The target was a CBS domain-containing protein from Actinomadura, possibly a single domain of it: MAGSGFLVGPDGVRVEPVELQPVDVAYARRRHRDAKPGDVFFLVTRHGRLLGYCRDIEEVAELVDLRLLHGPDDAAESGGAAG

The starting binder was a nanobody, numbered sequentially along its chain: QLQLQESGPGLVKPSETLSLTCTVSGGSVSSGYYFWGWIRQPPGKGLEWIGDIFSGVSPNYNPSLENRVTISVDTSKNQFSLKLSSVTAADTAVYYCARSKITPERWDYSDVRGQGTLVTVSS

Computed backbone of the complex, before any changes:
Amino acid sequence: MAGSGFLVGPDGVRVEPVELQPVDVAYARRRHRDAKPGDVFFLVTRHGRLLGYCRDIEEVAELVDLRLLHGPDDAAESGGAAG
Amino acid sequence: QLQLQESGPGLVKPSETLSLTCTVSGGSVSSGYYFWGWIRQPPGKGLEWIGDIFSGVSPNYNPSLENRVTISVDTSKNQFSLKLSSVTAADTAVYYCARSKITPERWDYSDVRGQGTLVTVSS
């Protein structure tokens, strides 16, 4: 299981759970009009830039290639994995 | 409905490789939304996570086992596998394959698990 609390991918992609704060709600409501503070979403970023707030993994799949995601202790930036 | 079934030898000699296969039915191992993994329970002990694989990319292994473990996926047969090398009596356990789906609220729960298969390591 991915017990590390977030996923990473190439090109600085990061997927992590966040509890929405009031400042997040406006962004989450672009896609989910019923979003409110305290809701938990996936936050998807690329090099720190917002790609989206996702309610489930299927929405994450619309923004990034799930096949390329892994846990952070796989040394995603400096690699060395055979493959 | 999705079902997972473990198969493989129930008896393995010390120093050999334990090899198990999990057959997925009622769904696809190619689904990109799940972790496909292995857990085990040695006699009289709790469950121990062995490792999992997400969408066929780099697997995640329990650090205590990582030097001996390989998890792989065969999409053409709708299966995934465990190989555990250099086994000893300490590797005797009931082995389960499992599927896990993450949500923002819950990152590490198994929603489907096989019935388990006992593997005994004995000379």
């Amino acid at each position: 299981m991915a017990g590390s609390g977030f996923l990473v991918g190439p090109d600085g992609v990061r997927v992590e759970p966040v509890e929405l704060q009031p400042v997040d709600v406006a962004y989450a409501r672009r896609r989910h009009r019923d979003a409110k503070p305290g809701d938990v979403f996936f936050l998807v970023t690329r090099h720190g830039r917002l790609l989206g707030y996702c309610r489930d993994i299927e929405e994450v799949a619309e923004l990034v290639d799930l096949r390329l995601l892994h846990g952070p202790d796989d040394a995603a930036e400096s690699g060395g994995a055979a493959g | 409905q999705l079902q997972l079934q473990e198969s493989g030898p129930g008896l393995v000699k010390p120093s050999e490789t334990l090899s198990l296969t999990c057959t997925v039915s009622g769904g696809s191992v190619s689904s990109g939304y799940y972790f496909w993994g292995w857990i085990r329970q040695p006699p009289g002990k709790g469950l121990e996570w062995i490792g999992d694989i997400f969408s066929g990319v780099s697997p995640n292994y329990n650090p205590s086992l990582e030097n001996r473990v390989t998890i792989s996926v065969d999409t053409s047969k709708n299966q995934f596998s465990l190989k555990l090398s250099s086994v000893t009596a300490a590797d005797t356990a009931v082995y389960y394959c499992a599927r896990s789906k993450i949500t923002p609220e819950r990152w590490d729960y198994s929603d489907v698990r096989g019935q388990g298969t006992l593997v005994t390591v004995s000379s």

All structures and binding effects described here were predicted by computation, not measured.

The first mutant, T103V, was predicted to bind more weakly than the starting design, which remained the baseline. The replacement exchanged a hydroxyl for a methyl group in the binder's CDR3 loop. Neither design could be placed reliably on the target, so contacts could not explain the difference.

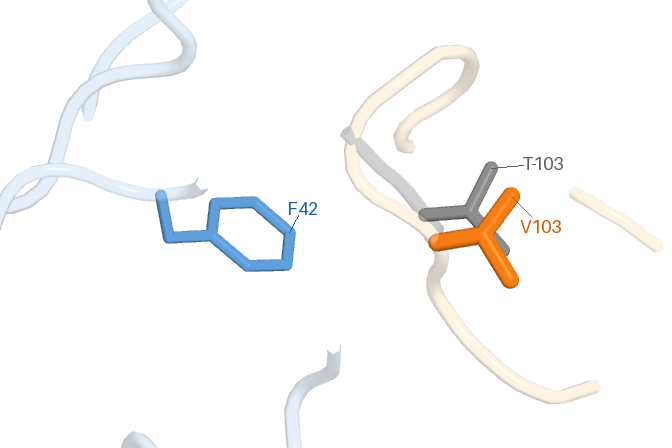
T103V near target Phe42, with the old side chain in gray, the new one in orange and the target in blue. In every panel, a dashed line is a polar contact in that particular model; the description keeps to bonds found in a majority of the models.

For T103N/S110I, the computation gave weaker binding. These replacements brought an amide and a branched hydrocarbon into CDR3, and the binding geometry stayed unresolved.

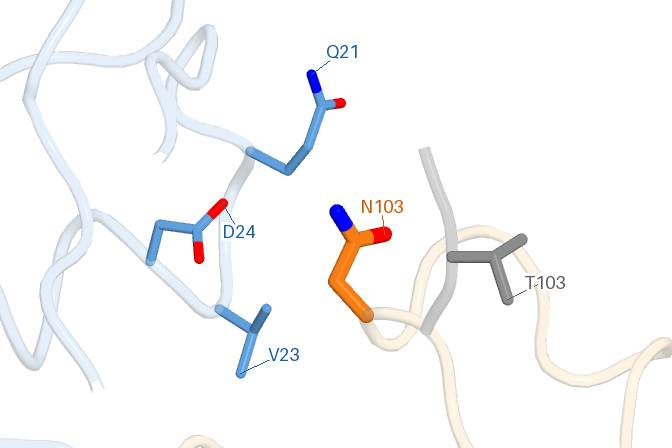
T103N with target Gln21, Val23 and Asp24, the old binder laid onto the new pose.

In CDR2, S55G/V57R lowered the predicted affinity. Glycine allowed more backbone freedom and arginine added a long, charged side chain, but neither had identifiable partners on the target.

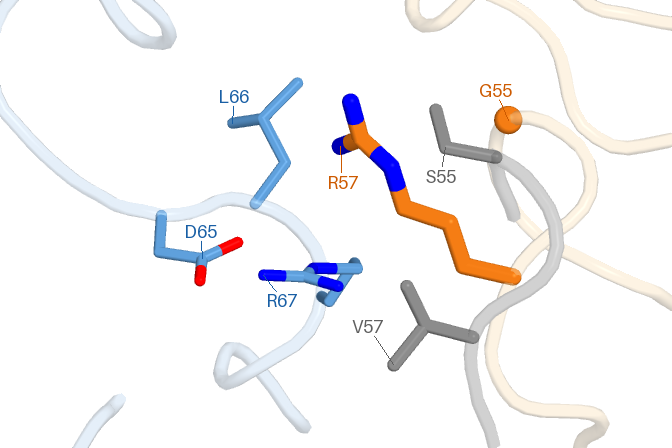
S55G/V57R with target Asp65, Leu66 and Arg67, the old binder laid onto the new pose.

Introducing I102L/W107N brought a decline in modelled binding. It reshaped one hydrophobic CDR3 side chain and traded a large aromatic one for a small amide, again without a dependable structure to interpret.

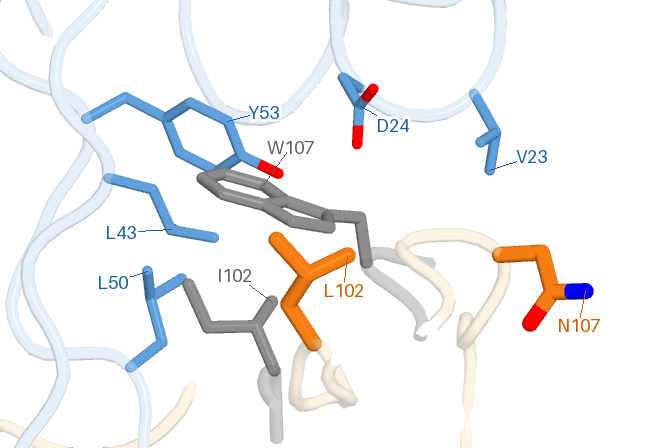
I102L/W107N with target Val23, Asp24, Leu43, Leu50 and Tyr53, the old binder laid onto the new pose.

With W107Q/Y109F, the nanobody was expected to bind less tightly. CDR3 gave up an indole ring and a phenolic hydroxyl, and its position on the target remained uncertain.

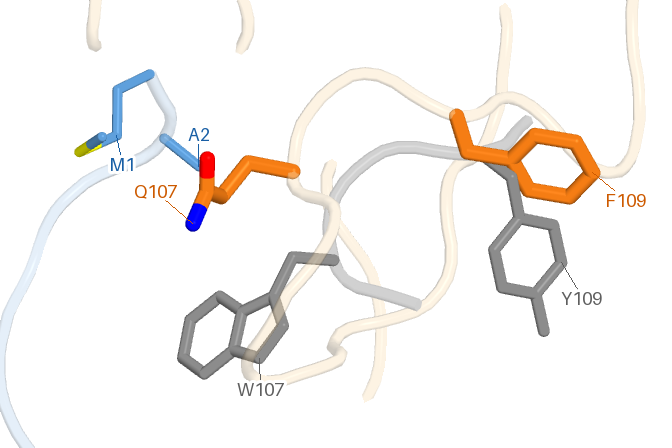
W107Q/Y109F with target Met1 and Ala2, the old binder laid onto the new pose.

P59N/I102N/T103P/S110A appeared to hurt predicted binding. Removing a proline from CDR2 and adding one to CDR3 may have altered both loops, but no trustworthy contacts emerged. The starting design was still the baseline.

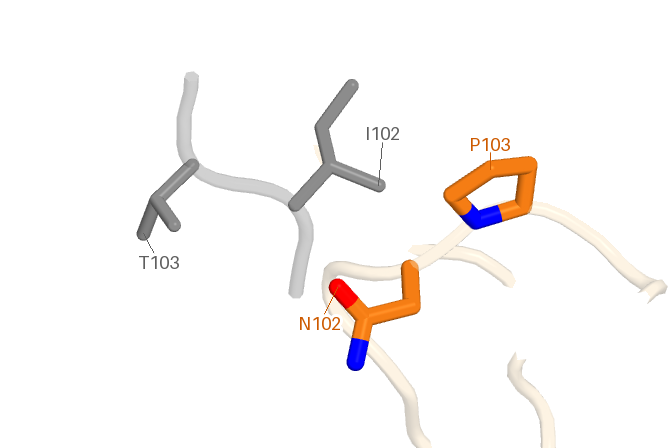
I102N/T103P, the old binder laid onto the new pose, with no target residue close enough to draw.

The S55A/S110I mutant was predicted to bind more strongly and became the baseline. The binder now took a defined position, with its Ala55 in CDR2 resting against target Arg67, while its Ile110 made no consistent contact. A methyl group may have suited the hydrocarbon portion of arginine better than a hydroxyl did, although neither replacement was tested alone.

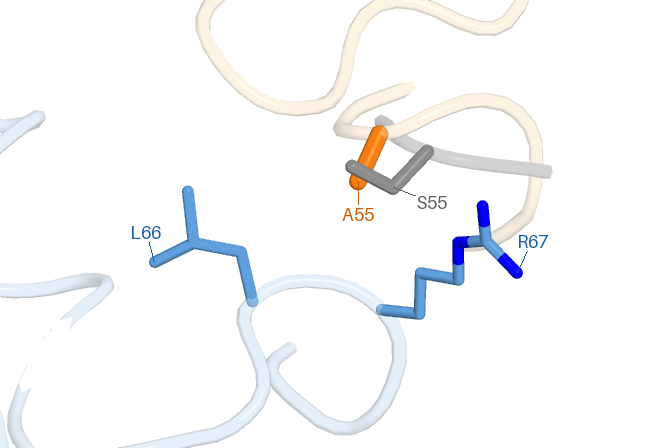
S55A with target Leu66 and Arg67.

Tighter binding was computed for P59W/W107M, and both replacements were carried forward. Binder Pro59 had only grazed target Asp73, whereas the broad ring of Trp59 lay against target Leu7, Leu69 and His70. In CDR3, Met107 kept its predecessor's contacts with target Gly5, Phe6, Leu7 and Phe42 but lost those with Met1 and Pro17. The binder shifted, and its Ser58 lost a hydrogen bond to the backbone of target Leu69, a cost the new packing plausibly outweighed.

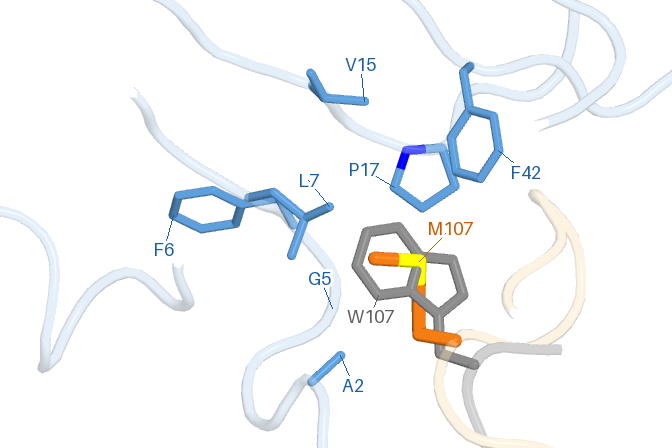
W107M with target Ala2, Gly5, Phe6, Leu7, Val15, Pro17 and Phe42.

The reversal M107W lowered the predicted affinity, so the baseline kept methionine. As the binder shifted again, tryptophan regained target Pro17, lost Gly5 and retained Phe6, Leu7 and Phe42. With Trp59 present in the binder, the slimmer, flexible methionine may have fitted this patch more easily than a bulky indole.

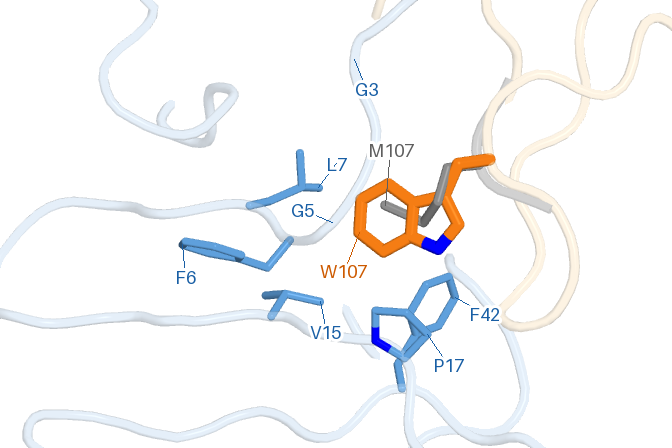
M107W with target Gly3, Gly5, Phe6, Leu7, Val15, Pro17 and Phe42.

Introducing Y33T/A55L/N60P/E105R produced a steep decline in modelled binding and left no reliable placement. In the baseline, Tyr33 of CDR1 had covered target Ile57, Glu58 and Leu66, and binder Ala55 had met target Leu66 and Arg67. Binder Asn60 had hydrogen-bonded to the backbone of target Met1, and binder Glu105 had leaned on target Val40. The loss of a ring, crowding, a missing hydrogen bond or the charge reversal could each have contributed.

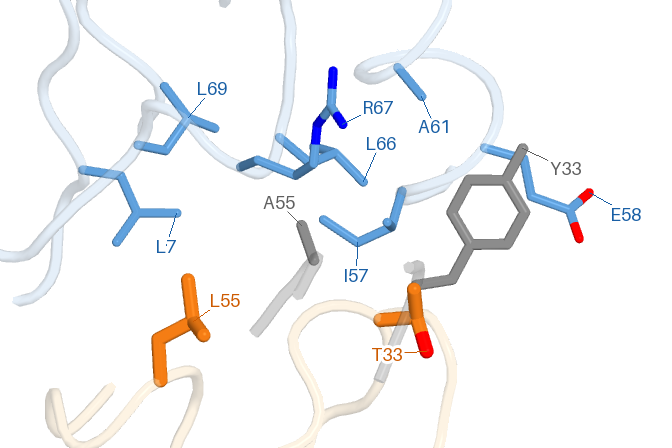
Y33T/A55L with target Leu7, Ile57, Glu58, Ala61, Leu66, Arg67 and Leu69.

With I102V/I110W, binding was expected to be far weaker, and the baseline stood. Binder Ile102 had nestled against target Phe42 and Ile57, while binder Ile110 had only brushed target Met1. The mutant had no well-defined binding mode. Valine may have been too short for the hydrophobic patch, or tryptophan too large for its place in CDR3.

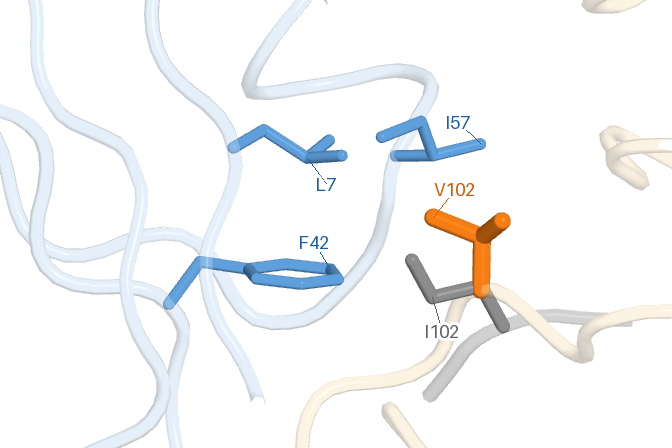
I102V with target Leu7, Phe42 and Ile57.

Y33F/W59P/M107F/D108L appeared to help predicted binding and became the baseline. Binder Phe33 kept tyrosine's contacts with target Ile57, Glu58 and Leu66, suggesting that the hydroxyl was dispensable. Binder Phe107 held methionine's partners and added target Pro17. Binder Leu108 only skimmed target Met1 and Ala2, where aspartate had packed against Met1.

In CDR2, Pro59 gave up tryptophan's contacts, but the binder shifted so that its Phe54 reached target Leu69 and its Ser58 hydrogen-bonded to the backbones of target Arg67 and Leu69. The gain could not be assigned to any one replacement.

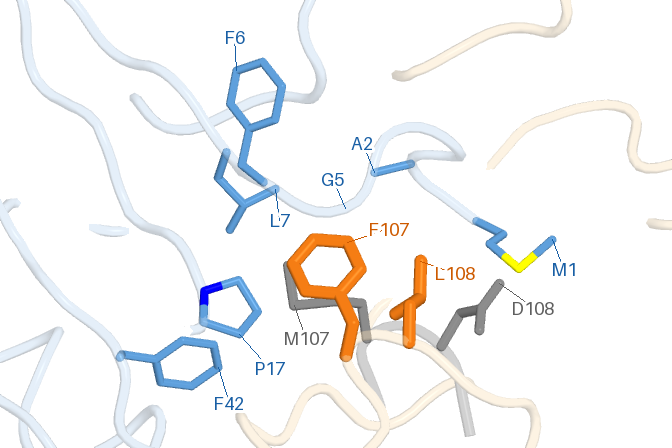
M107F/D108L with target Met1, Ala2, Gly5, Phe6, Leu7, Pro17 and Phe42.

The F33R/A55V mutant was predicted to bind far more weakly than the baseline and could not be positioned with confidence. Binder Phe33 had lain on the target's helical residues Ile57, Glu58 and Leu66, and binder Ala55 on target Leu66 and Arg67. Despite the nearby glutamate, arginine may have been a poor match for the nonpolar side chains there, and branched valine may have crowded the space that alanine occupied.

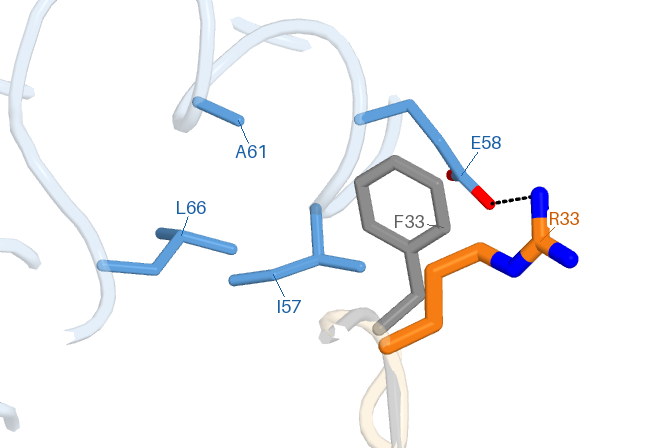
F33R with target Ile57, Glu58, Ala61 and Leu66.

Much weaker binding was computed for F54H/V57G, which was set aside. Binder Phe54 had touched target Ile57, Leu66 and Leu69, and binder Val57 had rested on target Arg67. A more polar ring and the removal of a side chain both reduced the hydrophobic surface of CDR2, possibly explaining why the mutant had no dependable orientation.

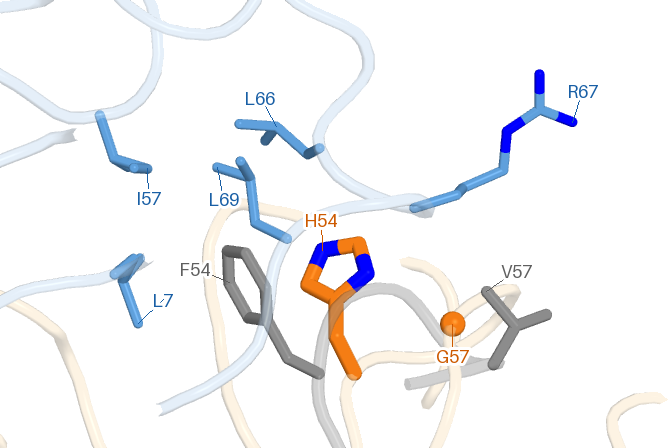
F54H/V57G with target Leu7, Ile57, Leu66, Arg67 and Leu69, the mutant laid onto the earlier design's pose.

On its own, D52M sharply lowered the predicted affinity, leaving the baseline unchanged. Asp52 in CDR2 had packed against target Met1 and hydrogen-bonded to its backbone, whereas the mutant complex was poorly defined. A longer, nonpolar side chain probably could not stand in for the carboxylate.

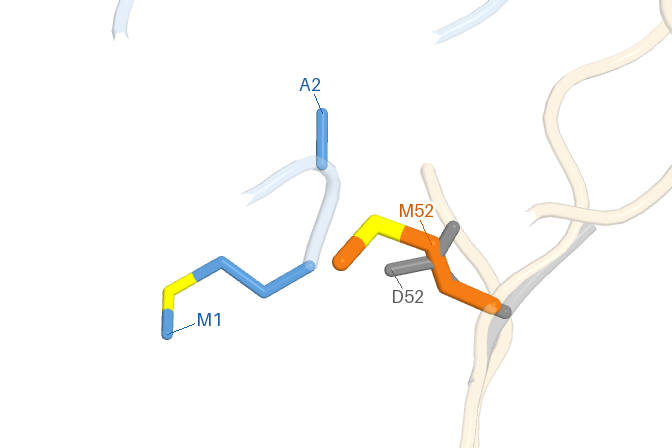
D52M with target Met1 and Ala2, the mutant laid onto the earlier design's pose.

With P59W, the binder was expected to bind more tightly, and the replacement was kept. Proline had lacked a steady partner, while tryptophan again covered target Leu7, Leu69 and His70. Binder Phe54 lost its contact with target Leu69, and binder Ser58 lost its hydrogen bonds to the target backbone. Here the gain belonged to tryptophan alone, suggesting that covering this surface was worth more than the interactions surrendered.

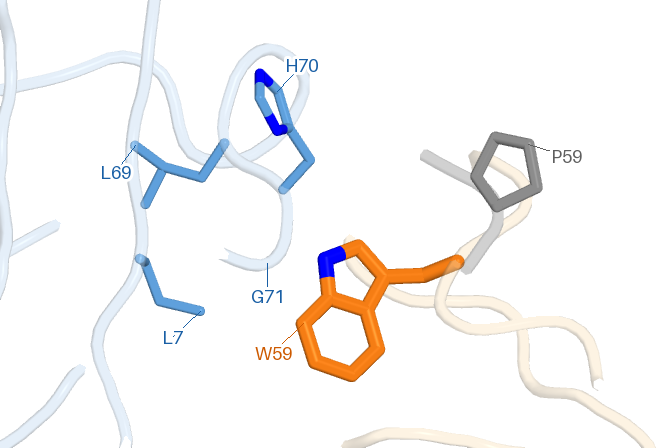
P59W with target Leu7, Leu69, His70 and Gly71.

This mutant was the best overall, differed from the start by Y33F/S55A/P59W/W107F/D108L/S110I, and was predicted to bind far better, with a confidently modelled interface: QLQLQESGPGLVKPSETLSLTCTVSGGSVSSGFYFWGWIRQPPGKGLEWIGDIFAGVSWNYNPSLENRVTISVDTSKNQFSLKLSSVTAADTAVYYCARSKITPERFLYIDVRGQGTLVTVSS

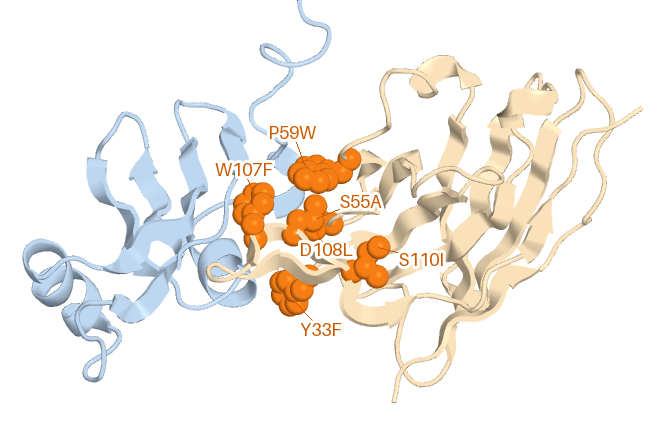
The final complex, with the target in pale blue, the binder in pale orange and side chains that differ from the start as orange spheres.

The predictions favored a largely hydrophobic binding face built from all three CDR loops. On the target's helical side, binder Phe33 and Phe54 supplied aromatic rings for target Ile57 and Leu66, while the binder's small Ala55 and nonpolar Val57 met target Arg67. Binder position 59 did best with a broad tryptophan ring over target Leu7, Leu69 and His70.

In CDR3, the favored arrangement set binder Ile102 against target Leu7, Phe42 and Ile57. Binder position 107 suited a hydrophobic side chain smaller than tryptophan, with the final phenylalanine lying along target Gly3 to Leu7 and Pro17. Binder Pro104 packed against target Val40, Phe41, Phe42 and Arg55, and both it and binder Glu105 made backbone hydrogen bonds with target Gly3. Binder Leu108 and Ile110 were carried along without a clear interface role.

The predictions argued most directly against methionine in place of binder Asp52 and, alongside Trp59, against tryptophan at 107. On the less specific evidence of combined replacements, they also disfavored polar or charged residues at binder positions 33 and 54, anything larger than alanine at 55, and shorter side chains at 57 and 102.